Minibinder variants against a Legionellaceae secreted endonuclease

The binder covered a mostly helical surface of a secreted endonuclease from Legionellaceae, where aliphatic and aromatic side chains lay among polar ones.

Target sequence: MNKCWVALLITLGLASCSAKNEYYYQTHPDELQQALKACPERQPQGLSCEHMEALATRMNELAYKLQMSPQGFGQKIIALQEAIAKEQSQLNTERNNENLEASLMKKKQDLADHLAVVRWFESPKS

The 66-residue minibinder met this surface mainly through its second helix, and its starting sequence was: SNSDEERQAKIESFKEQLEELKERLAELEEELEEAGGDDPGILAMIKRVKMRMILLEPLIQVLENQ

Predicted starting complex, target first:
Amino acid sequence: MNKCWVALLITLGLASCSAKNEYYYQTHPDELQQALKACPERQPQGLSCEHMEALATRMNELAYKLQMSPQGFGQKIIALQEAIAKEQSQLNTERNNENLEASLMKKKQDLADHLAVVRWFESPKS
Amino acid sequence: SNSDEERQAKIESFKEQLEELKERLAELEEELEEAGGDDPGILAMIKRVKMRMILLEPLIQVLENQ
């Protein structure tokens, strides 16, 4: 086995264990703020500054919606869960449907965003 | 261009939201003091306002530096 090949595998494994993803920043608002404030001079760990800006924009929009209509926000979460379950079932029989895969991925991300905003407030009803 | 107009419109909207939140925060902090400084309902509302400000301040900065 080639030493360069083995070293590459070890390096990739370590980087994967320490990488921060969208979910991490969605659950650590102070780190999201600090990372965005350092843009563009310092690249955040795990996401680009462009991705950080888009994430923060989405989170602000959803936080506003939750503030304005907690009942409507809850209804949206339920609707997303139901649509995801339906599209997942349909994808199980149409596994090569790229449009359905894209739709499902977008809805899963949208649901994750909504749930993250709920967790930010500790109690979505208060 | 349309892209510059959209960026500027976002900045203006975020600044308006931030100013509204600053006013709301000042009102809530006054209410908290009047309630003795430890009302958990008021503290929760303050947390919500501050969380949105945490997002809006750097967003405005990033867009203005484009």

All structures were computed models of binder and target together, and all outcomes were predictions drawn from them, not measurements. In each round a script made one edit to the reference, meaning the best design so far.

Round 1 made the edit Phe14Trp in the binder's first helix, where phenylalanine grazed target Thr57 and Asn60. Its predicted effect, relative to the reference, was to reduce binding. The variant could not be placed reliably on the target, leaving the cause uncertain, though the larger ring may have fitted poorly.

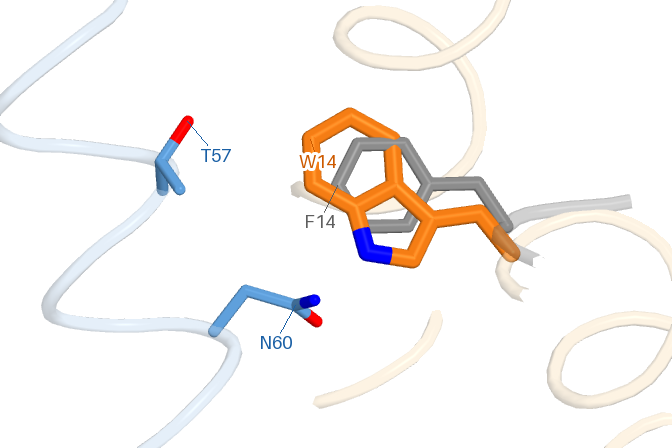
Phe14Trp is shown with the old side chain in gray, the new one in orange, and target Thr57 and Asn60 in blue. Here and below, any dashes link polar atoms that lie close in one sampled model; the text counts only contacts that most of the models share.

Round 2 tried Gln17Asn, shortening a first-helix side chain that hydrogen-bonded to target Asn60. Introducing it lowered the predicted affinity. No dependable complex emerged. Asparagine has the same amide on a chain one carbon shorter, so it may have fallen short of Asn60.

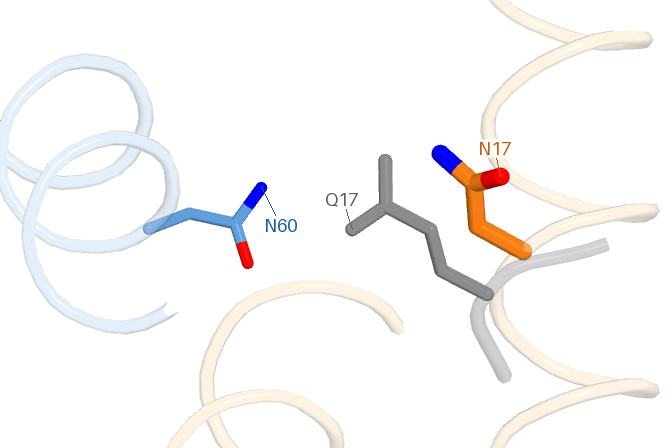
Gln17Asn is shown beside target Asn60.

Round 3 brought Arg48Val to the second helix, where arginine rested against target Phe121. Against the target, the variant was predicted to perform far better than the reference, and it became the new reference. Valine touched target Ala63, Leu66 and Gln67 as well as Phe121, while binder Met45 gained contact with target Gln67 and binder Lys47 with Phe121. A compact, nonpolar side chain probably suited this largely hydrophobic patch better than a long, charged one, letting its neighbors settle closer.

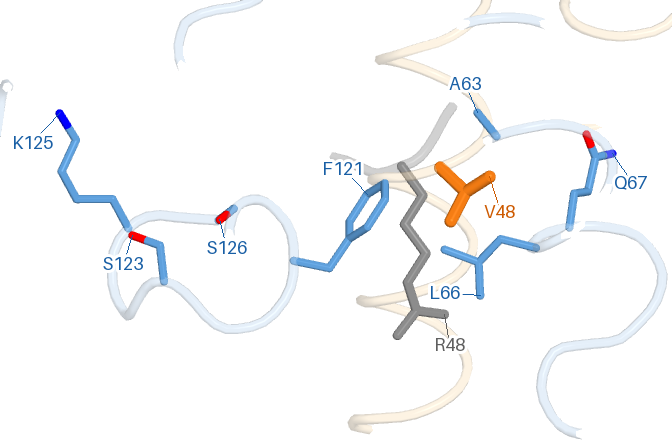
Arg48Val is shown among target residues including Ala63, Leu66, Gln67 and Phe121.

In round 4, Arg52Leu replaced a second-helix arginine that hydrogen-bonded to target Asn60 and Gln67 and lay against Ala63 and Tyr64. Benchmarked against the reference, the variant ranked far lower for predicted binding. Its position on the target was unresolved. A leucine side chain cannot form hydrogen bonds and lacks arginine's reach and charge, any of which might have mattered.

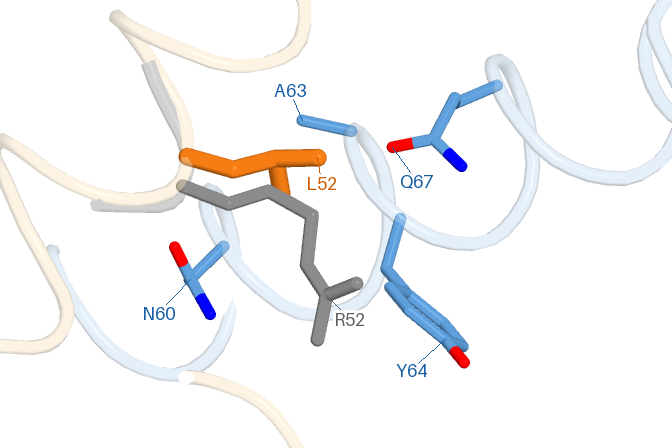
Arg52Leu is shown with target Asn60, Ala63, Tyr64 and Gln67.

Round 5 tested Leu21Asn at a first-helix position that only brushed target Gln67. The edit did essentially nothing to predicted binding. Asparagine brushed the same residue, suggesting that the interface depended little on this side chain. Like every edit that merely matched the reference, it was not carried forward.

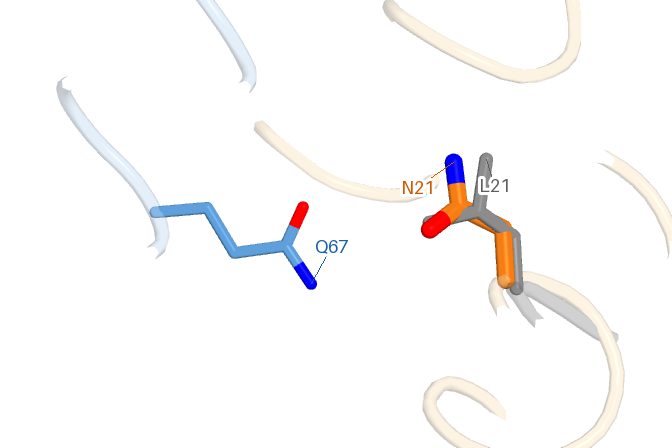
Leu21Asn is shown near target Gln67.

Round 6 made Leu59Phe in the second helix, where leucine sat against target Leu36, Glu53 and Ala56. Introducing the ring sharply lowered the computed affinity. Modeling gave no trustworthy arrangement of the pair. Since phenylalanine is also hydrophobic, its bulk and flat shape were the likelier problem.

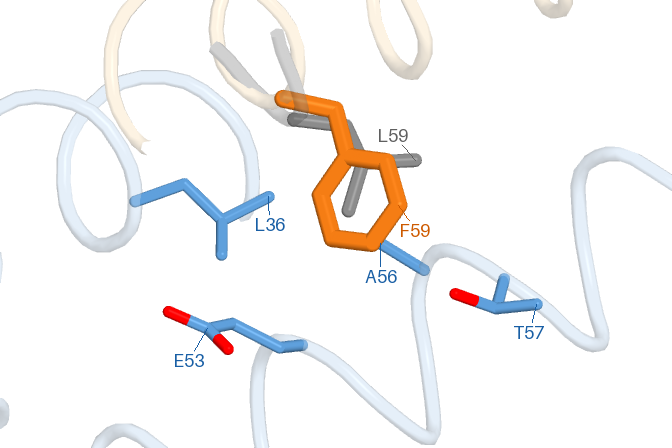
Leu59Phe is shown with target Leu36, Glu53, Ala56 and Thr57.

In round 7, Leu55Gly removed a second-helix side chain that nestled among target Leu32, Ala56, Met59 and Asn60. The variant performed far worse than the reference in the predictions. No reliable binding mode was found. Glycine probably left a hydrophobic patch uncovered, and its flexibility may also have loosened the helix.

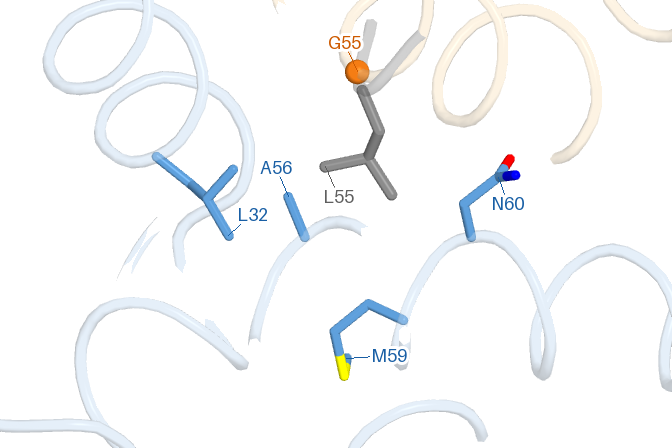
Leu55Gly is shown with target Leu32, Ala56, Met59 and Asn60.

Round 8 tried Leu63Asn near the end of the second helix, where leucine made glancing contact with target Glu53. Set against the reference, it ranked about equally for predicted binding. Asparagine hydrogen-bonded to Glu53, and binder Lys10 formed a salt bridge with the same residue. Binder Ala44 also met target Phe121, while binder Leu55 lost target Leu32. The new polar contacts may have done little more than replace interactions with water.

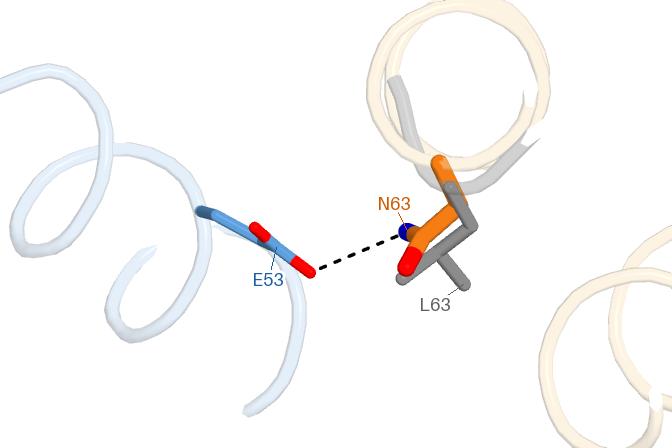
Leu63Asn is shown beside target Glu53.

Round 9 trimmed that same leucine beside target Glu53 with Leu63Ala. The effect on modeled binding was negligible. Alanine had no consistent contact with the target, although binder Ile54 gained contact with target Pro29 and binder Glu57 hydrogen-bonded to target Gln33. With leucine, asparagine and alanine faring alike, position 63 appeared peripheral.

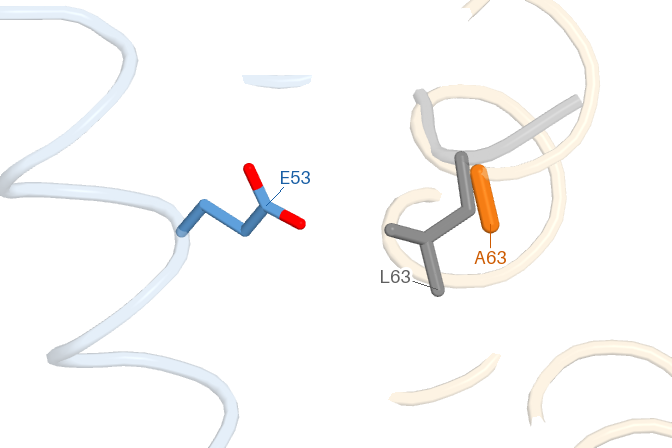
Leu63Ala is shown beside target Glu53.

Round 10 applied Arg52Gln to the arginine that bonded with target Asn60 and Gln67 and leaned on Ala63 and Tyr64. Introducing glutamine greatly lowered the predicted affinity. It kept the hydrogen bonds and the Ala63 contact but lost Tyr64. Binder Val48 also lost target Gln67 and binder Leu55 lost target Met59 and Asn60, though binder Ala44 gained target Phe121. Hydrogen bonding alone thus seemed insufficient, and arginine's length or its charged group near the tyrosine ring probably contributed.

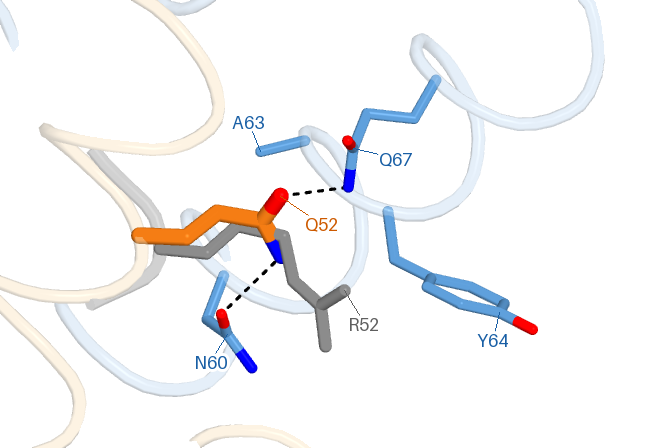
Arg52Gln is shown with target Asn60, Ala63, Tyr64 and Gln67.

Round 11 tested Leu55Ile, changing the branching of the side chain that touched target Leu32, Ala56, Met59 and Asn60. The variant was predicted to perform on par with the reference. Isoleucine kept Ala56 and Met59 and exchanged the others for target Trp120, while binder Ala44 met target Phe121. Taken with the glycine result, this suggested that aliphatic bulk mattered more here than exact shape.

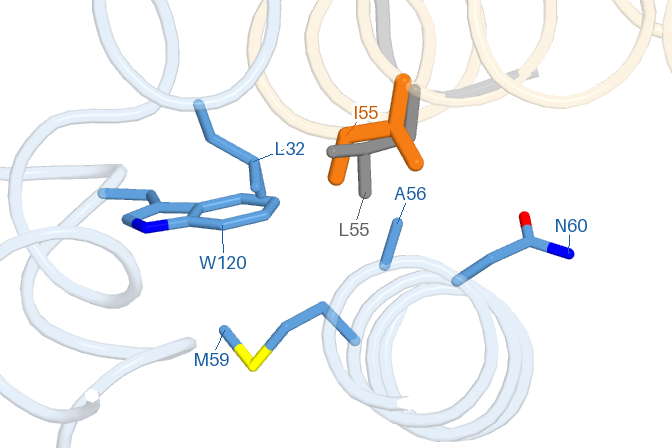
Leu55Ile is shown with target Leu32, Ala56, Met59, Asn60 and Trp120.

In round 12, Val49Asn altered a second-helix residue that skimmed target Gln67. Compared with the reference, it ranked about level for computed binding. Asparagine skimmed Gln67 too. Binder Met45 lost target Gln67 and binder Val48 lost target Leu66, while binder Ala44 gained target Phe121. Position 49 probably lay far enough toward the rim to accept a polar group.

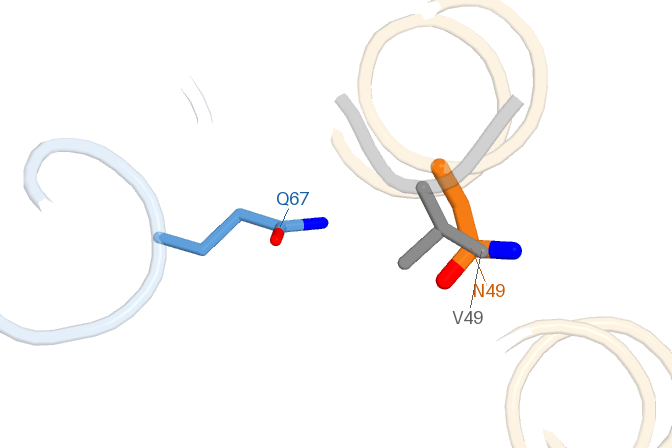
Val49Asn is shown near target Gln67.

Round 13 made Leu59Pro at the leucine lying against target Leu36, Glu53 and Ala56. What this did to predicted binding was reduce it severely. The complex could not be modeled with confidence. Proline lacks the backbone amide hydrogen used in helical bonding, so it may have distorted the helix while also giving up leucine's packing.

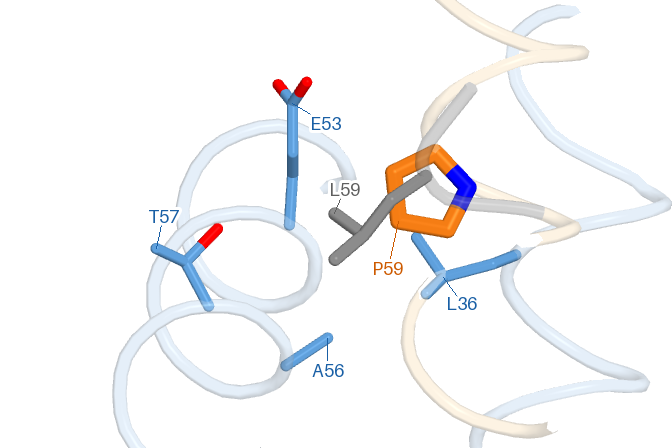
Leu59Pro is shown with target Leu36, Glu53, Ala56 and Thr57.

Round 14 tried Pro58Gly in the second helix, where proline pressed against target Gln33 and Leu36. Introducing glycine raised the predicted affinity, and the variant, still carrying Arg48Val, became the reference. Glycine itself only grazed target Gln33, Leu36 and Lys37. Elsewhere, binder Ala44 met target Phe121, binder Ile54 met target Pro29 and binder Glu57 hydrogen-bonded to Gln33, while binder Leu55 lost target Leu32. Those shifts had also accompanied neutral edits, so they did not explain the gain alone. Removing the rigid ring without adding bulk may have let the helix seat better.

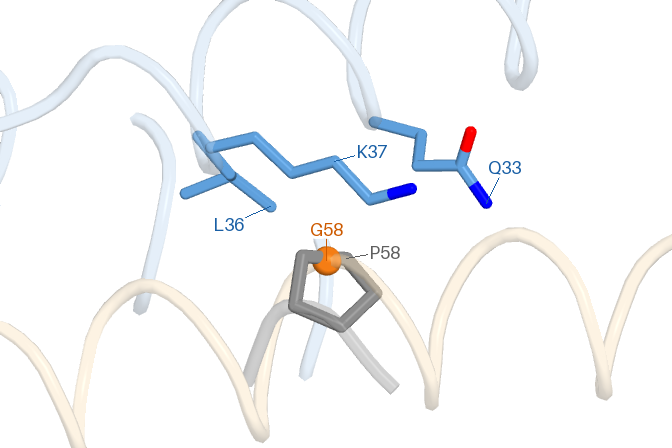
Pro58Gly is shown with target Gln33, Leu36 and Lys37.

Round 15 tested Phe14Gln at the first-helix ring that now lightly touched target Thr57. Against the target, the variant's modeled performance was worse than that of the reference. Glutamine made no lasting target contact. Hydrogen bonds from binder Gln17 to target Asn60 and from binder Gln66 to target Glu53 disappeared, as did the contact of binder Val62 with target Cys39. Since tryptophan had also fared worse, phenylalanine may have had the size and hydrophobicity to hold the binder's helices in position.

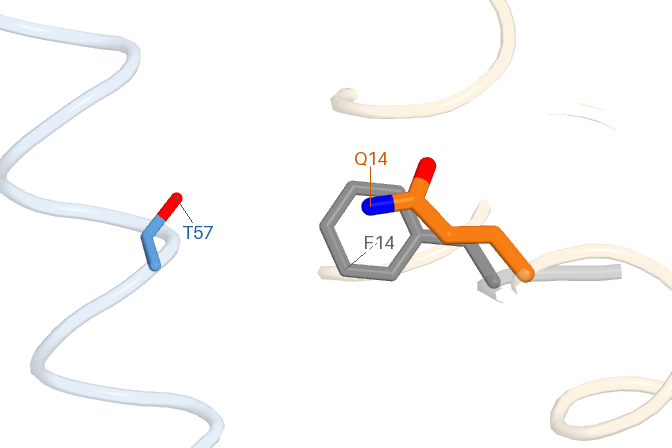
Phe14Gln is shown near target Thr57.

In round 16, Arg24Lys exchanged a first-helix arginine that scarcely reached target Gln67. Benchmarked against the reference, it ranked about the same for predicted binding. Lysine preserved both the positive charge and the faint contact, so the target probably encountered little difference.

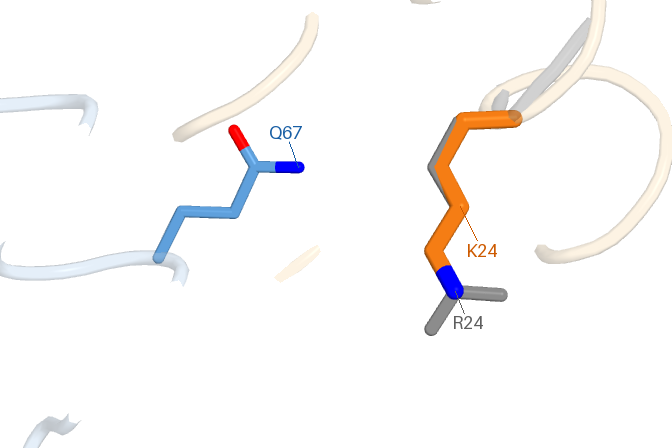
Arg24Lys is shown near target Gln67.

Round 17 made Ala44Val, enlarging a second-helix residue that rested on target Phe121. Predicted binding was essentially unchanged. Valine rested on the same ring and found no other partner, suggesting that its extra methyl groups had room but little to do.

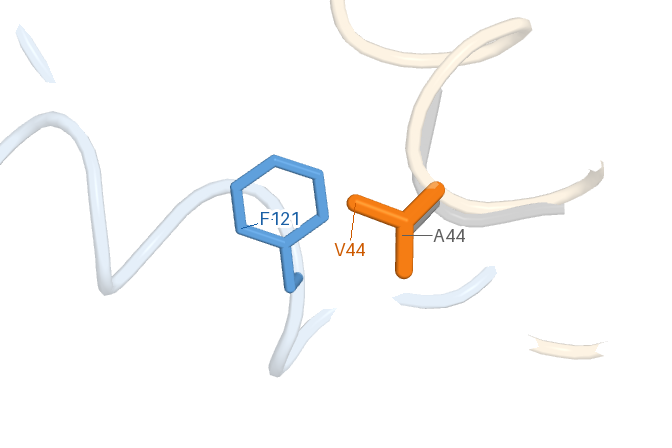
Ala44Val is shown beside target Phe121.

Round 18 tried Gly58Ile, where glycine made only light contact with target Gln33, Leu36 and Lys37. Introducing isoleucine lowered the predicted affinity by a large margin. It settled against Gln33 and Leu36, and contacts shifted elsewhere. Binder Met51 exchanged target Pro29 for Ala63 and Val117, binder Ile54 gained target Trp120, binder Val48 lost target Ala63, and binder Gln17 lost its hydrogen bond to target Asn60. The bulky, branched side chain probably wedged the helix into a less favorable position.

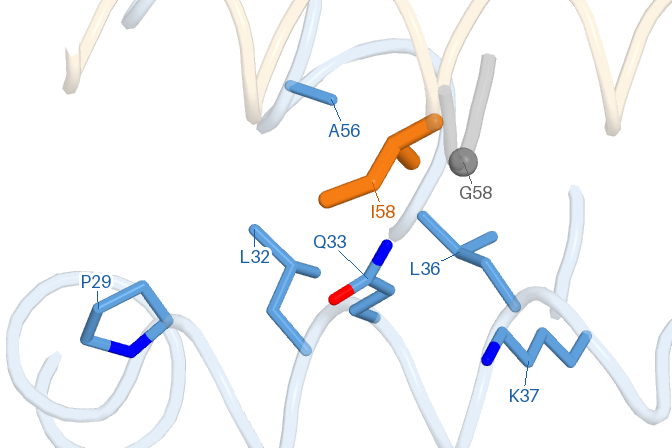
Gly58Ile is shown among target residues including Pro29, Gln33, Leu36 and Lys37.

The best design overall carried Arg48Val and Pro58Gly and ranked far above the start for predicted binding, with a confidently modeled interface.

Final sequence: SNSDEERQAKIESFKEQLEELKERLAELEEELEEAGGDDPGILAMIKVVKMRMILLEGLIQVLENQ

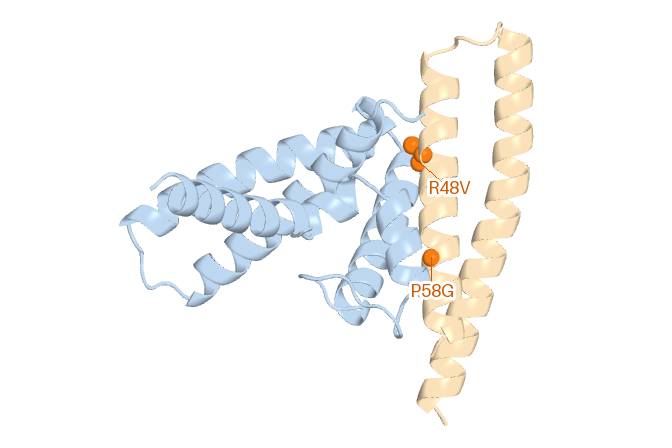
The whole final complex is shown with the target in pale blue, the binder in pale orange, and the Arg48Val and Pro58Gly sites as orange spheres.

Overall, the predictions favored an interface carried by binder positions 48, 52, 55 and 59 along the second helix. Position 48 did best with compact, nonpolar valine against target Ala63, Leu66 and Phe121. Position 52 called for arginine, combining hydrogen bonds to target Asn60 and Gln67 with packing against Tyr64. Position 55 accepted leucine or isoleucine over target Ala56 and Met59, and position 59 preferred leucine beside target Glu53 and Ala56. In support, the predictions favored glycine at binder position 58, phenylalanine at 14 and glutamine at 17, whereas positions 21, 24, 44, 49 and 63 tolerated the edits tried.

The choices predicted to cost most were arginine at binder position 48, leucine or glutamine at 52, glycine at 55, isoleucine at 58, and phenylalanine or proline at 59. Keeping proline at 58, shortening Gln17 or changing Phe14 to tryptophan or glutamine was also disfavored, though less strongly.